Single changes to a nanobody modelled against an Asp23 family protein

The target was an Asp23 family protein from Pseudonocardia, or possibly one domain of it.

Target sequence: MNDIDVTDMNDTDIPVPPESGSCADTTHQAAAAVAAAVRACPLVAGLHPGDRDHTRTDHPDRDPVLGVRLDAGTVVVGVVGYHPTRVEDLARAVRRAVRGLHPDADVTVCVEDMLPTGPEPQ

Starting nanobody, numbered sequentially rather than by an antibody scheme: QVQLQESGGGLVQAGGSLRLSCAASGRTSSIDITGWFRQAPGKEREFVAAIVAANGVTNYADSVKGRFTISRDNAKNTVYLQMNSLKPEDTAVYYCAAVDPYGNIARAQYWGQGTQVTVSS

The two are predicted to dock like this:
Amino acid sequence: MNDIDVTDMNDTDIPVPPESGSCADTTHQAAAAVAAAVRACPLVAGLHPGDRDHTRTDHPDRDPVLGVRLDAGTVVVGVVGYHPTRVEDLARAVRRAVRGLHPDADVTVCVEDMLPTGPEPQ
Amino acid sequence: QVQLQESGGGLVQAGGSLRLSCAASGRTSSIDITGWFRQAPGKEREFVAAIVAANGVTNYADSVKGRFTISRDNAKNTVYLQMNSLKPEDTAVYYCAAVDPYGNIARAQYWGQGTQVTVSS
Repeated sequence: MNDIDVTDMNDTDIPVPPESGSCADTTHQAAAAVAAAVRACPLVAGLHPGDRDHTRTDHPDRDPVLGVRLDAGTVVVGVVGYHPTRVEDLARAVRRAVRGLHPDADVTVCVEDMLPTGPEPQ
Repeated sequence: QVQLQESGGGLVQAGGSLRLSCAASGRTSSIDITGWFRQAPGKEREFVAAIVAANGVTNYADSVKGRFTISRDNAKNTVYLQMNSLKPEDTAVYYCAAVDPYGNIARAQYWGQGTQVTVSS
């Protein structure tokens, strides 16, 4: 099939102002959307990039989205929950939130920590 | 800083519908996620639904999924909860809640005063 190489822009190209939706912008926006959906889950205490700091989506000009990585066909989400929530219930809630955006995505949820249940929010 | 005002509550017969509104005022550009919680007498407050301002993504409690719809009118800084097929079990005070960026809806920073919904048999 065709040999159209769309990745050969990095070293020698004269910078062009980015059009909306550049590859890095699109990926970062998609990761940010996933992070927000996860933050909208009541069982989630926070997003977490993992012990090795690998669950994240970087961007050259913007802050990284911690706790979300977009691999081909897979969304990896690192989260923190609250005791006494069951890990299974937390993971299920997060998968459902991600599939609201990407119904066909394969979703991996890494439960990185569980915080004590504290007093209700002020 | 941010004030939330609920409206639209009332008395309705089972099977009926209501639409709640949550109007935000103040520094509304800092609101990232808005949601609804409810509390029946003698019960803990429970999550109902949430919507992300930037992209409209929603989350629903299992008990209301398919019956309730959360939506947002960005021009009016107002979030709605359309409640259909109401059951007596939906009777509660409904609270609007919102968070700043990087906050989590589980520990919302801003709350309204609540609006009563009563569903009779």

Every structure and binding outcome described here came from computation, and none was measured in an experiment.

The first variant, I105D in the nanobody's CDR3, was predicted to diminish binding greatly relative to the starting design, which served as the initial reference. I105 had packed against target A40 and C41 and formed a backbone-to-backbone hydrogen bond with target R39. With aspartate, the complex could not be modelled reliably, probably because a charged group was poorly suited to this nonpolar contact.

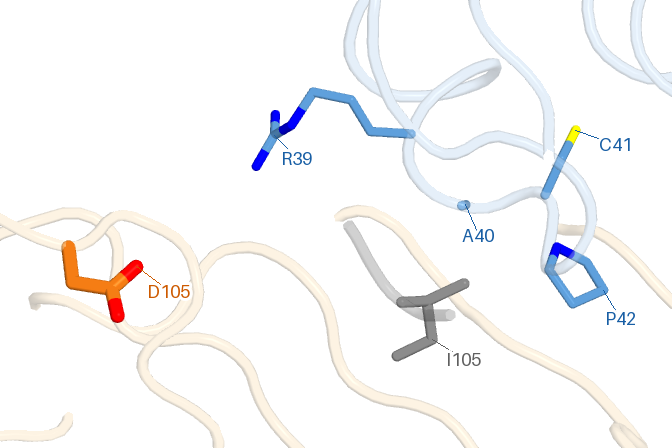
I105D overlaid on the reference pose near target R39, A40, C41 and P42, with the old side chain in gray, the new one in orange and target residues in blue. Here and below, any dashes link polar atoms that lie close in one sampled model; the text follows the consensus of the predictions, so the two can differ.

Y102I, also in CDR3, left predicted binding essentially unchanged and was not kept. The tyrosine had only grazed target R39 and D63, and the isoleucine grazed R39 alone, while nanobody P101 gained a backbone hydrogen bond to R39. The aromatic ring therefore appeared to contribute little.

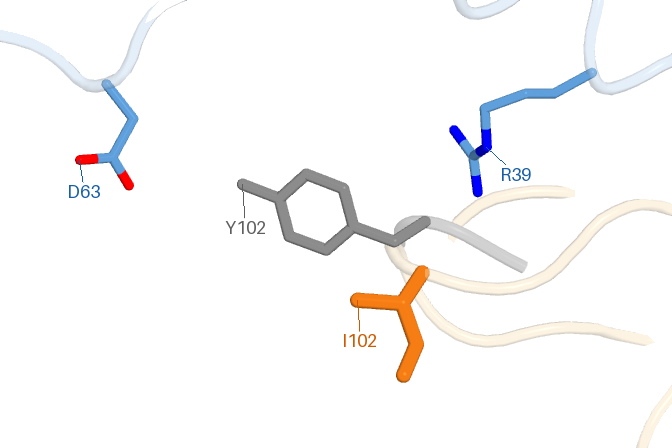
Y102I with target R39 and D63.

I105L was predicted to diminish binding. Leucine made only marginal contact with target A40, losing the packing on C41 and the backbone bond to R39, and a new bond from nanobody P101 to R39 did not compensate. Because leucine and isoleucine match in size and nonpolar character, the site seemed sensitive to where the side chain branched.

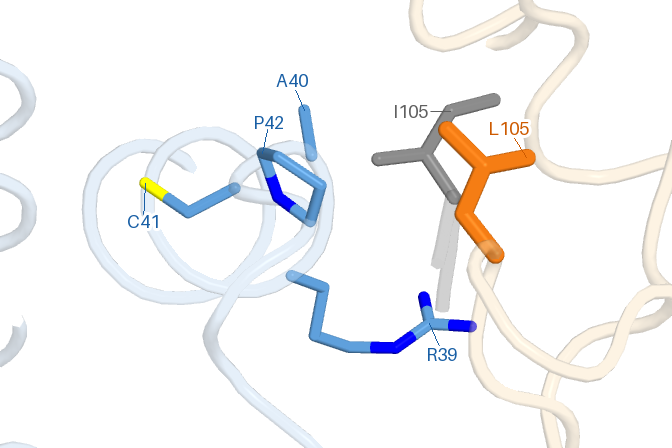
I105L with target R39, A40, C41 and P42.

For I33Y in CDR1, the prediction was a large loss of binding. The isoleucine had rested on target R39 and A40, at the end of a helix, whereas the tyrosine variant yielded no dependable model of the complex. The ring was probably too bulky for the space available.

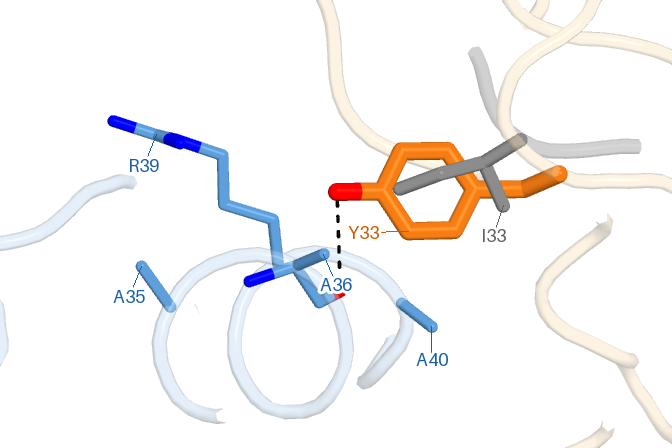
I33Y with target A35, A36, R39 and A40.

The CDR2 change N55L had no appreciable effect on predicted binding. Leucine packed on target A33, which the asparagine had only brushed. This small nonpolar contact apparently added too little to matter, and the reference retained N55.

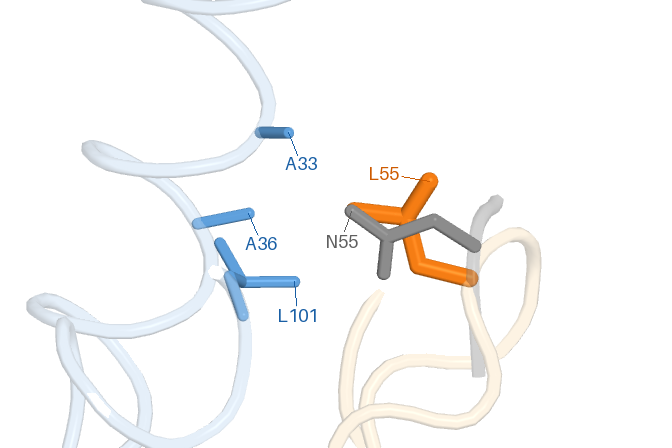
N55L with target A33, A36 and L101.

Shortening the side chain with I105V was predicted to diminish binding. Valine preserved the backbone bond to target R39 and the packing on A40 and C41, and it also touched P42, so the contacts alone did not explain the loss. Isoleucine's additional carbon may simply have filled the site more completely.

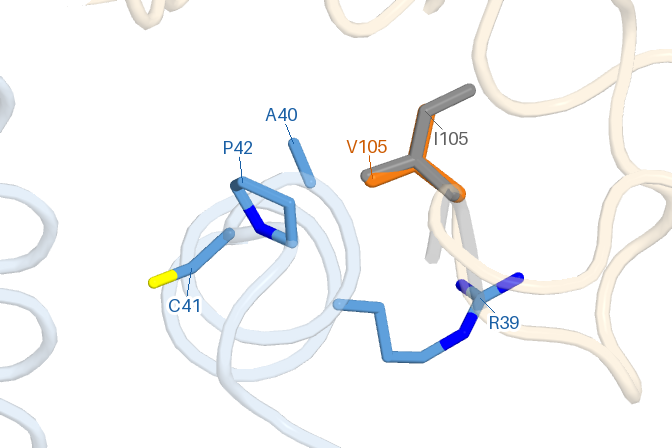
I105V with target R39, A40, C41 and P42.

N104T in CDR3 was predicted to boost binding, and this variant became the reference. The asparagine had packed on target A45 and hydrogen-bonded to its backbone. Threonine packed on target R39 instead, and nanobody R107 gained a hydrogen bond to target Y82. The compact, branched side chain may have settled the loop more favorably, although its own contact could not be separated from the effect at R107.

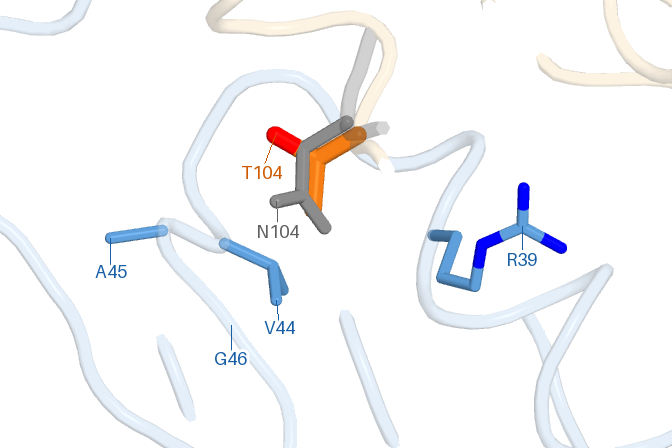
N104T with target R39, V44, A45 and G46.

On this background, I33V was predicted to diminish binding and was discarded. Valine still packed on target A40 but no longer on R39. Elsewhere, nanobody T104 gained packing on target A45, while the salt bridge from nanobody D62 to target R96 disappeared. Together with the tyrosine result, this suggested that position 33 needed enough length to reach R39 without much extra bulk.

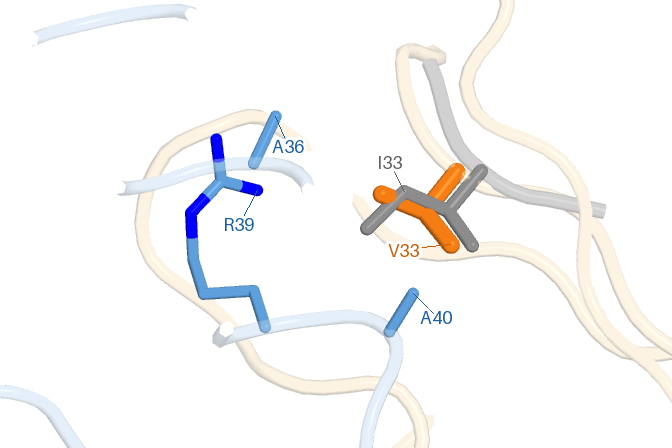
I33V with target A36, R39 and A40.

A boost in binding was predicted for the CDR1 change D32E, which was carried forward in the reference alongside N104T. Both acidic residues formed a salt bridge with target R39, and the variant actually lost a backbone hydrogen bond between nanobody D100 and R39. The gain was thus not evident from the contacts, though the longer, more flexible glutamate may have met the arginine with better geometry.

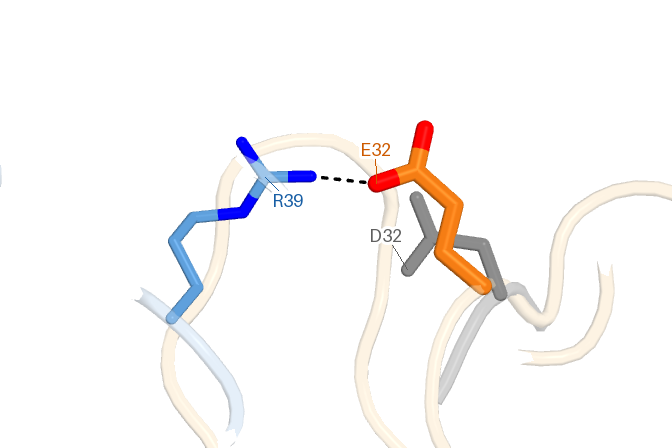
D32E with target R39.

Y102W was predicted to diminish binding, so the tyrosine stayed. Tryptophan kept only the faint contact with target R39 and lost that with D63. Nanobody R45 gained packing on target P121, and T104 gained a hydrogen bond to the backbone of target V44, neither of which accounted for a loss. Since the smaller isoleucine had been tolerated, the larger ring may have disturbed the loop without making a useful contact itself.

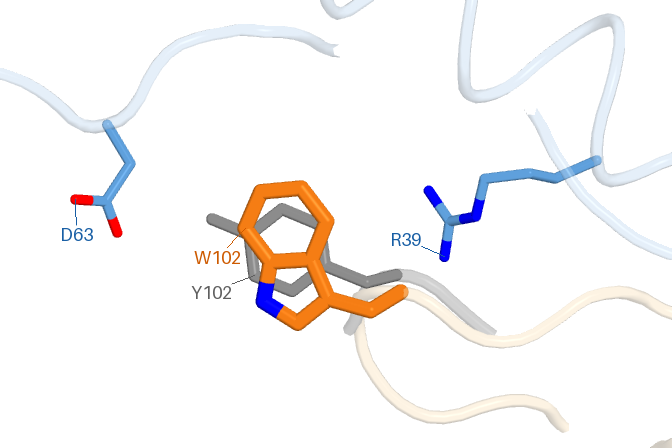
Y102W with target R39 and D63.

Predicted binding remained about the same with R107N in CDR3, and the change was not adopted. The arginine's packing on target Y82 gave way to a hydrogen bond from asparagine to the same residue, and the salt bridge between nanobody D62 and target R96 was lost. A positive charge at position 107 did not appear essential, as either polar side chain could engage the tyrosine.

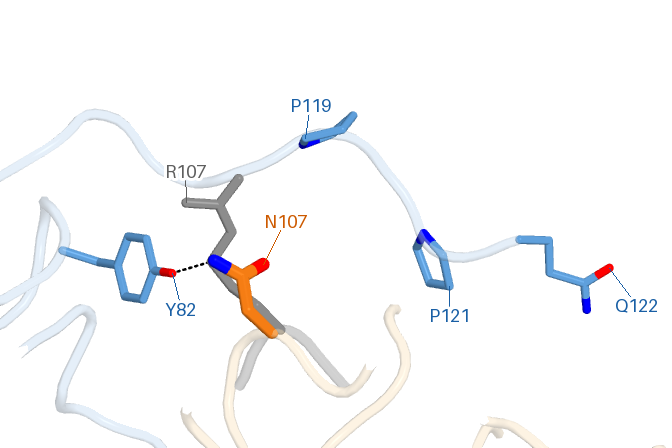
R107N with target Y82, P119, P121 and Q122.

Trimming N59 at the end of CDR2, in the variant N59A, was predicted to diminish binding. The asparagine had hydrogen-bonded to the backbone of target A40, which alanine approached only weakly. Carbonyl groups at the end of a helix often lack partners within it, so the amide probably supplied a bond that a methyl group could not replace.

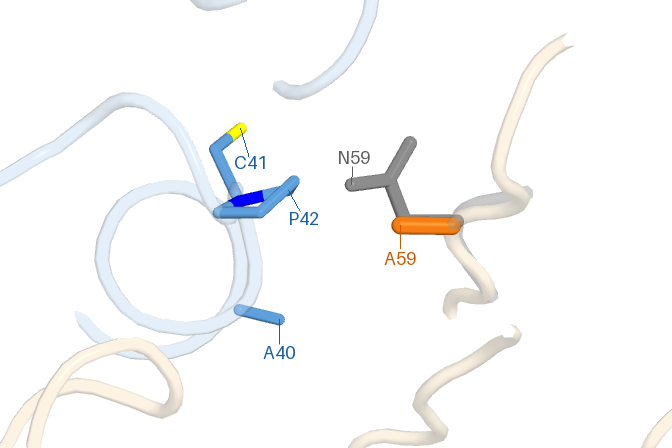
N59A with target A40, C41 and P42.

V57F in CDR2 was predicted to boost binding and joined D32E and N104T in the reference. Valine had packed on target A37 and L101, and phenylalanine kept both contacts while extending to A97. These residues formed a nonpolar patch across two target helices, where the small alanine side chains probably left room for a ring to bury more surface.

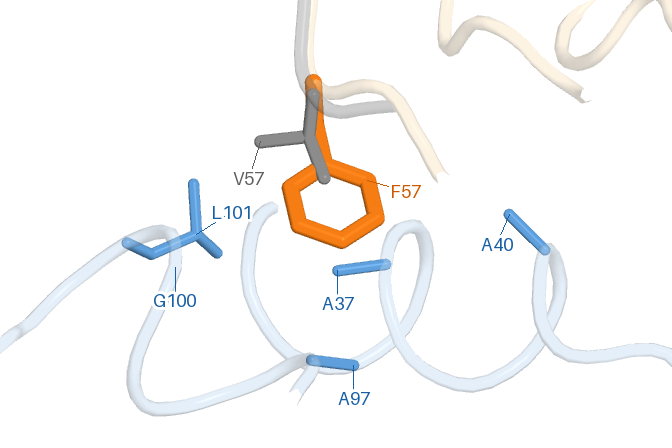
V57F with target A37, A40, A97, G100 and L101.

With I105A, binding was predicted to diminish sharply. The isoleucine had still been packing on target A40 and C41 and bonding to the R39 backbone, but no trustworthy arrangement of the two proteins emerged with alanine. Losing most of the side chain presumably removed a nonpolar anchor, consistent with the milder loss seen for valine.

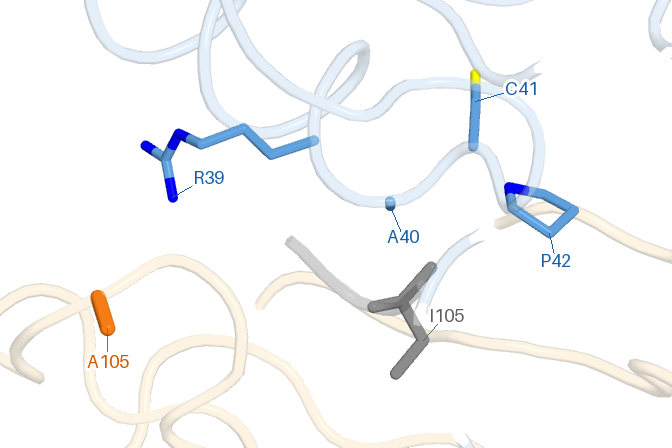
I105A overlaid on the reference pose near target R39, A40, C41 and P42.

Q109E, near the end of CDR3, was neutral for predicted binding and was set aside. Neither glutamine nor glutamate made a persistent contact with the target, so the added charge had no obvious partner to attract or repel.

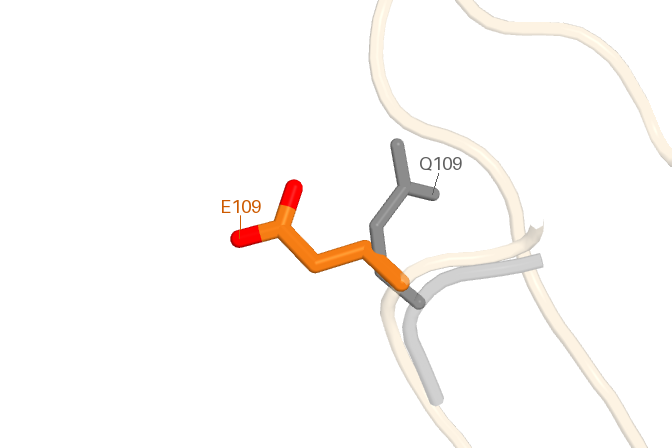
Q109E, with no target residue close enough to be drawn.

I33V, now made in the reference carrying D32E+V57F+N104T, was again predicted to diminish binding. Valine once more kept target A40 and lost R39. This time nanobody I105 also lost its packing on target C41, while T104 gained a hydrogen bond to the backbone of target V44. The side effects differed between the two backgrounds, making the shared loss of R39 packing the likeliest cause.

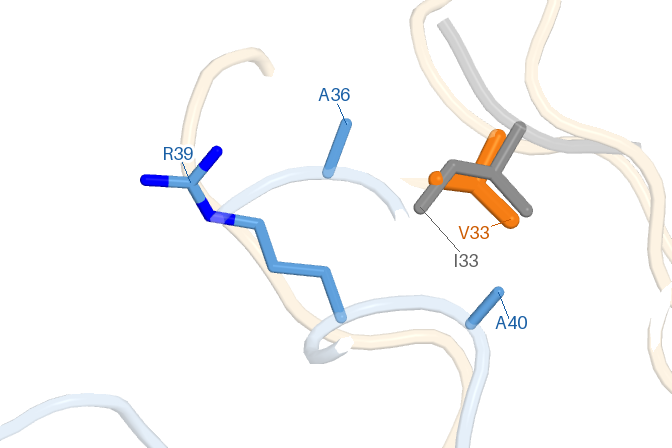
I33V with target A36, R39 and A40.

V52W in CDR2 was predicted to diminish binding severely. Valine had packed on target A36, and the tryptophan variant could not be placed on the target with confidence. Unlike position 57, this position apparently sat too close to the helix to accommodate a large ring.

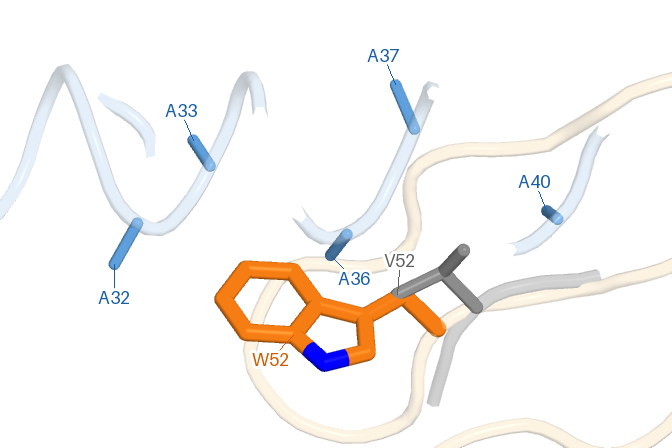
V52W with target A32, A33, A36, A37 and A40.

The best design overall was D32E+V57F+N104T. It was predicted to bind far better than the starting nanobody, and its interface was modelled with confidence.

Final sequence: QVQLQESGGGLVQAGGSLRLSCAASGRTSSIEITGWFRQAPGKEREFVAAIVAANGFTNYADSVKGRFTISRDNAKNTVYLQMNSLKPEDTAVYYCAAVDPYGTIARAQYWGQGTQVTVSS

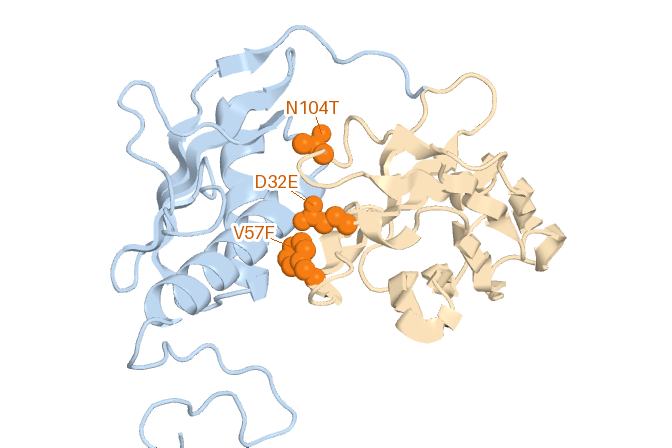
The final complex, with the target in pale blue, the nanobody in pale orange and the side chains changed by D32E, V57F and N104T as orange spheres.

Taken together, the predictions favored a binder fitted closely around target R39 and A40. R39 was engaged by a salt bridge from nanobody position 32, where glutamate was preferred to aspartate, by packing from I33 and T104, and by backbone hydrogen bonds from G103 and I105. Isoleucine was preferred to every alternative tried at positions 33 and 105, both of which packed on A40, and position 59 favored a side chain able to hydrogen-bond to the A40 backbone. The nonpolar target patch of A37, A97 and L101 favored an aromatic ring at position 57, while target A36 suited the compact V52. Nanobody F47 and A106 on target P42, and D62 paired with target R96, also belonged to the modelled interface but were never varied.

The predictions argued most strongly against large rings at nanobody positions 33 and 52 and against aspartate or alanine at 105. Smaller penalties followed valine at 33, leucine or valine at 105, alanine at 59 and tryptophan at 102, while the changes tried at 55, 107 and 109 made little difference. Overall, the models favored exact side-chain fit beside target R39 and A40, with added bulk reserved for the patch between the two helices.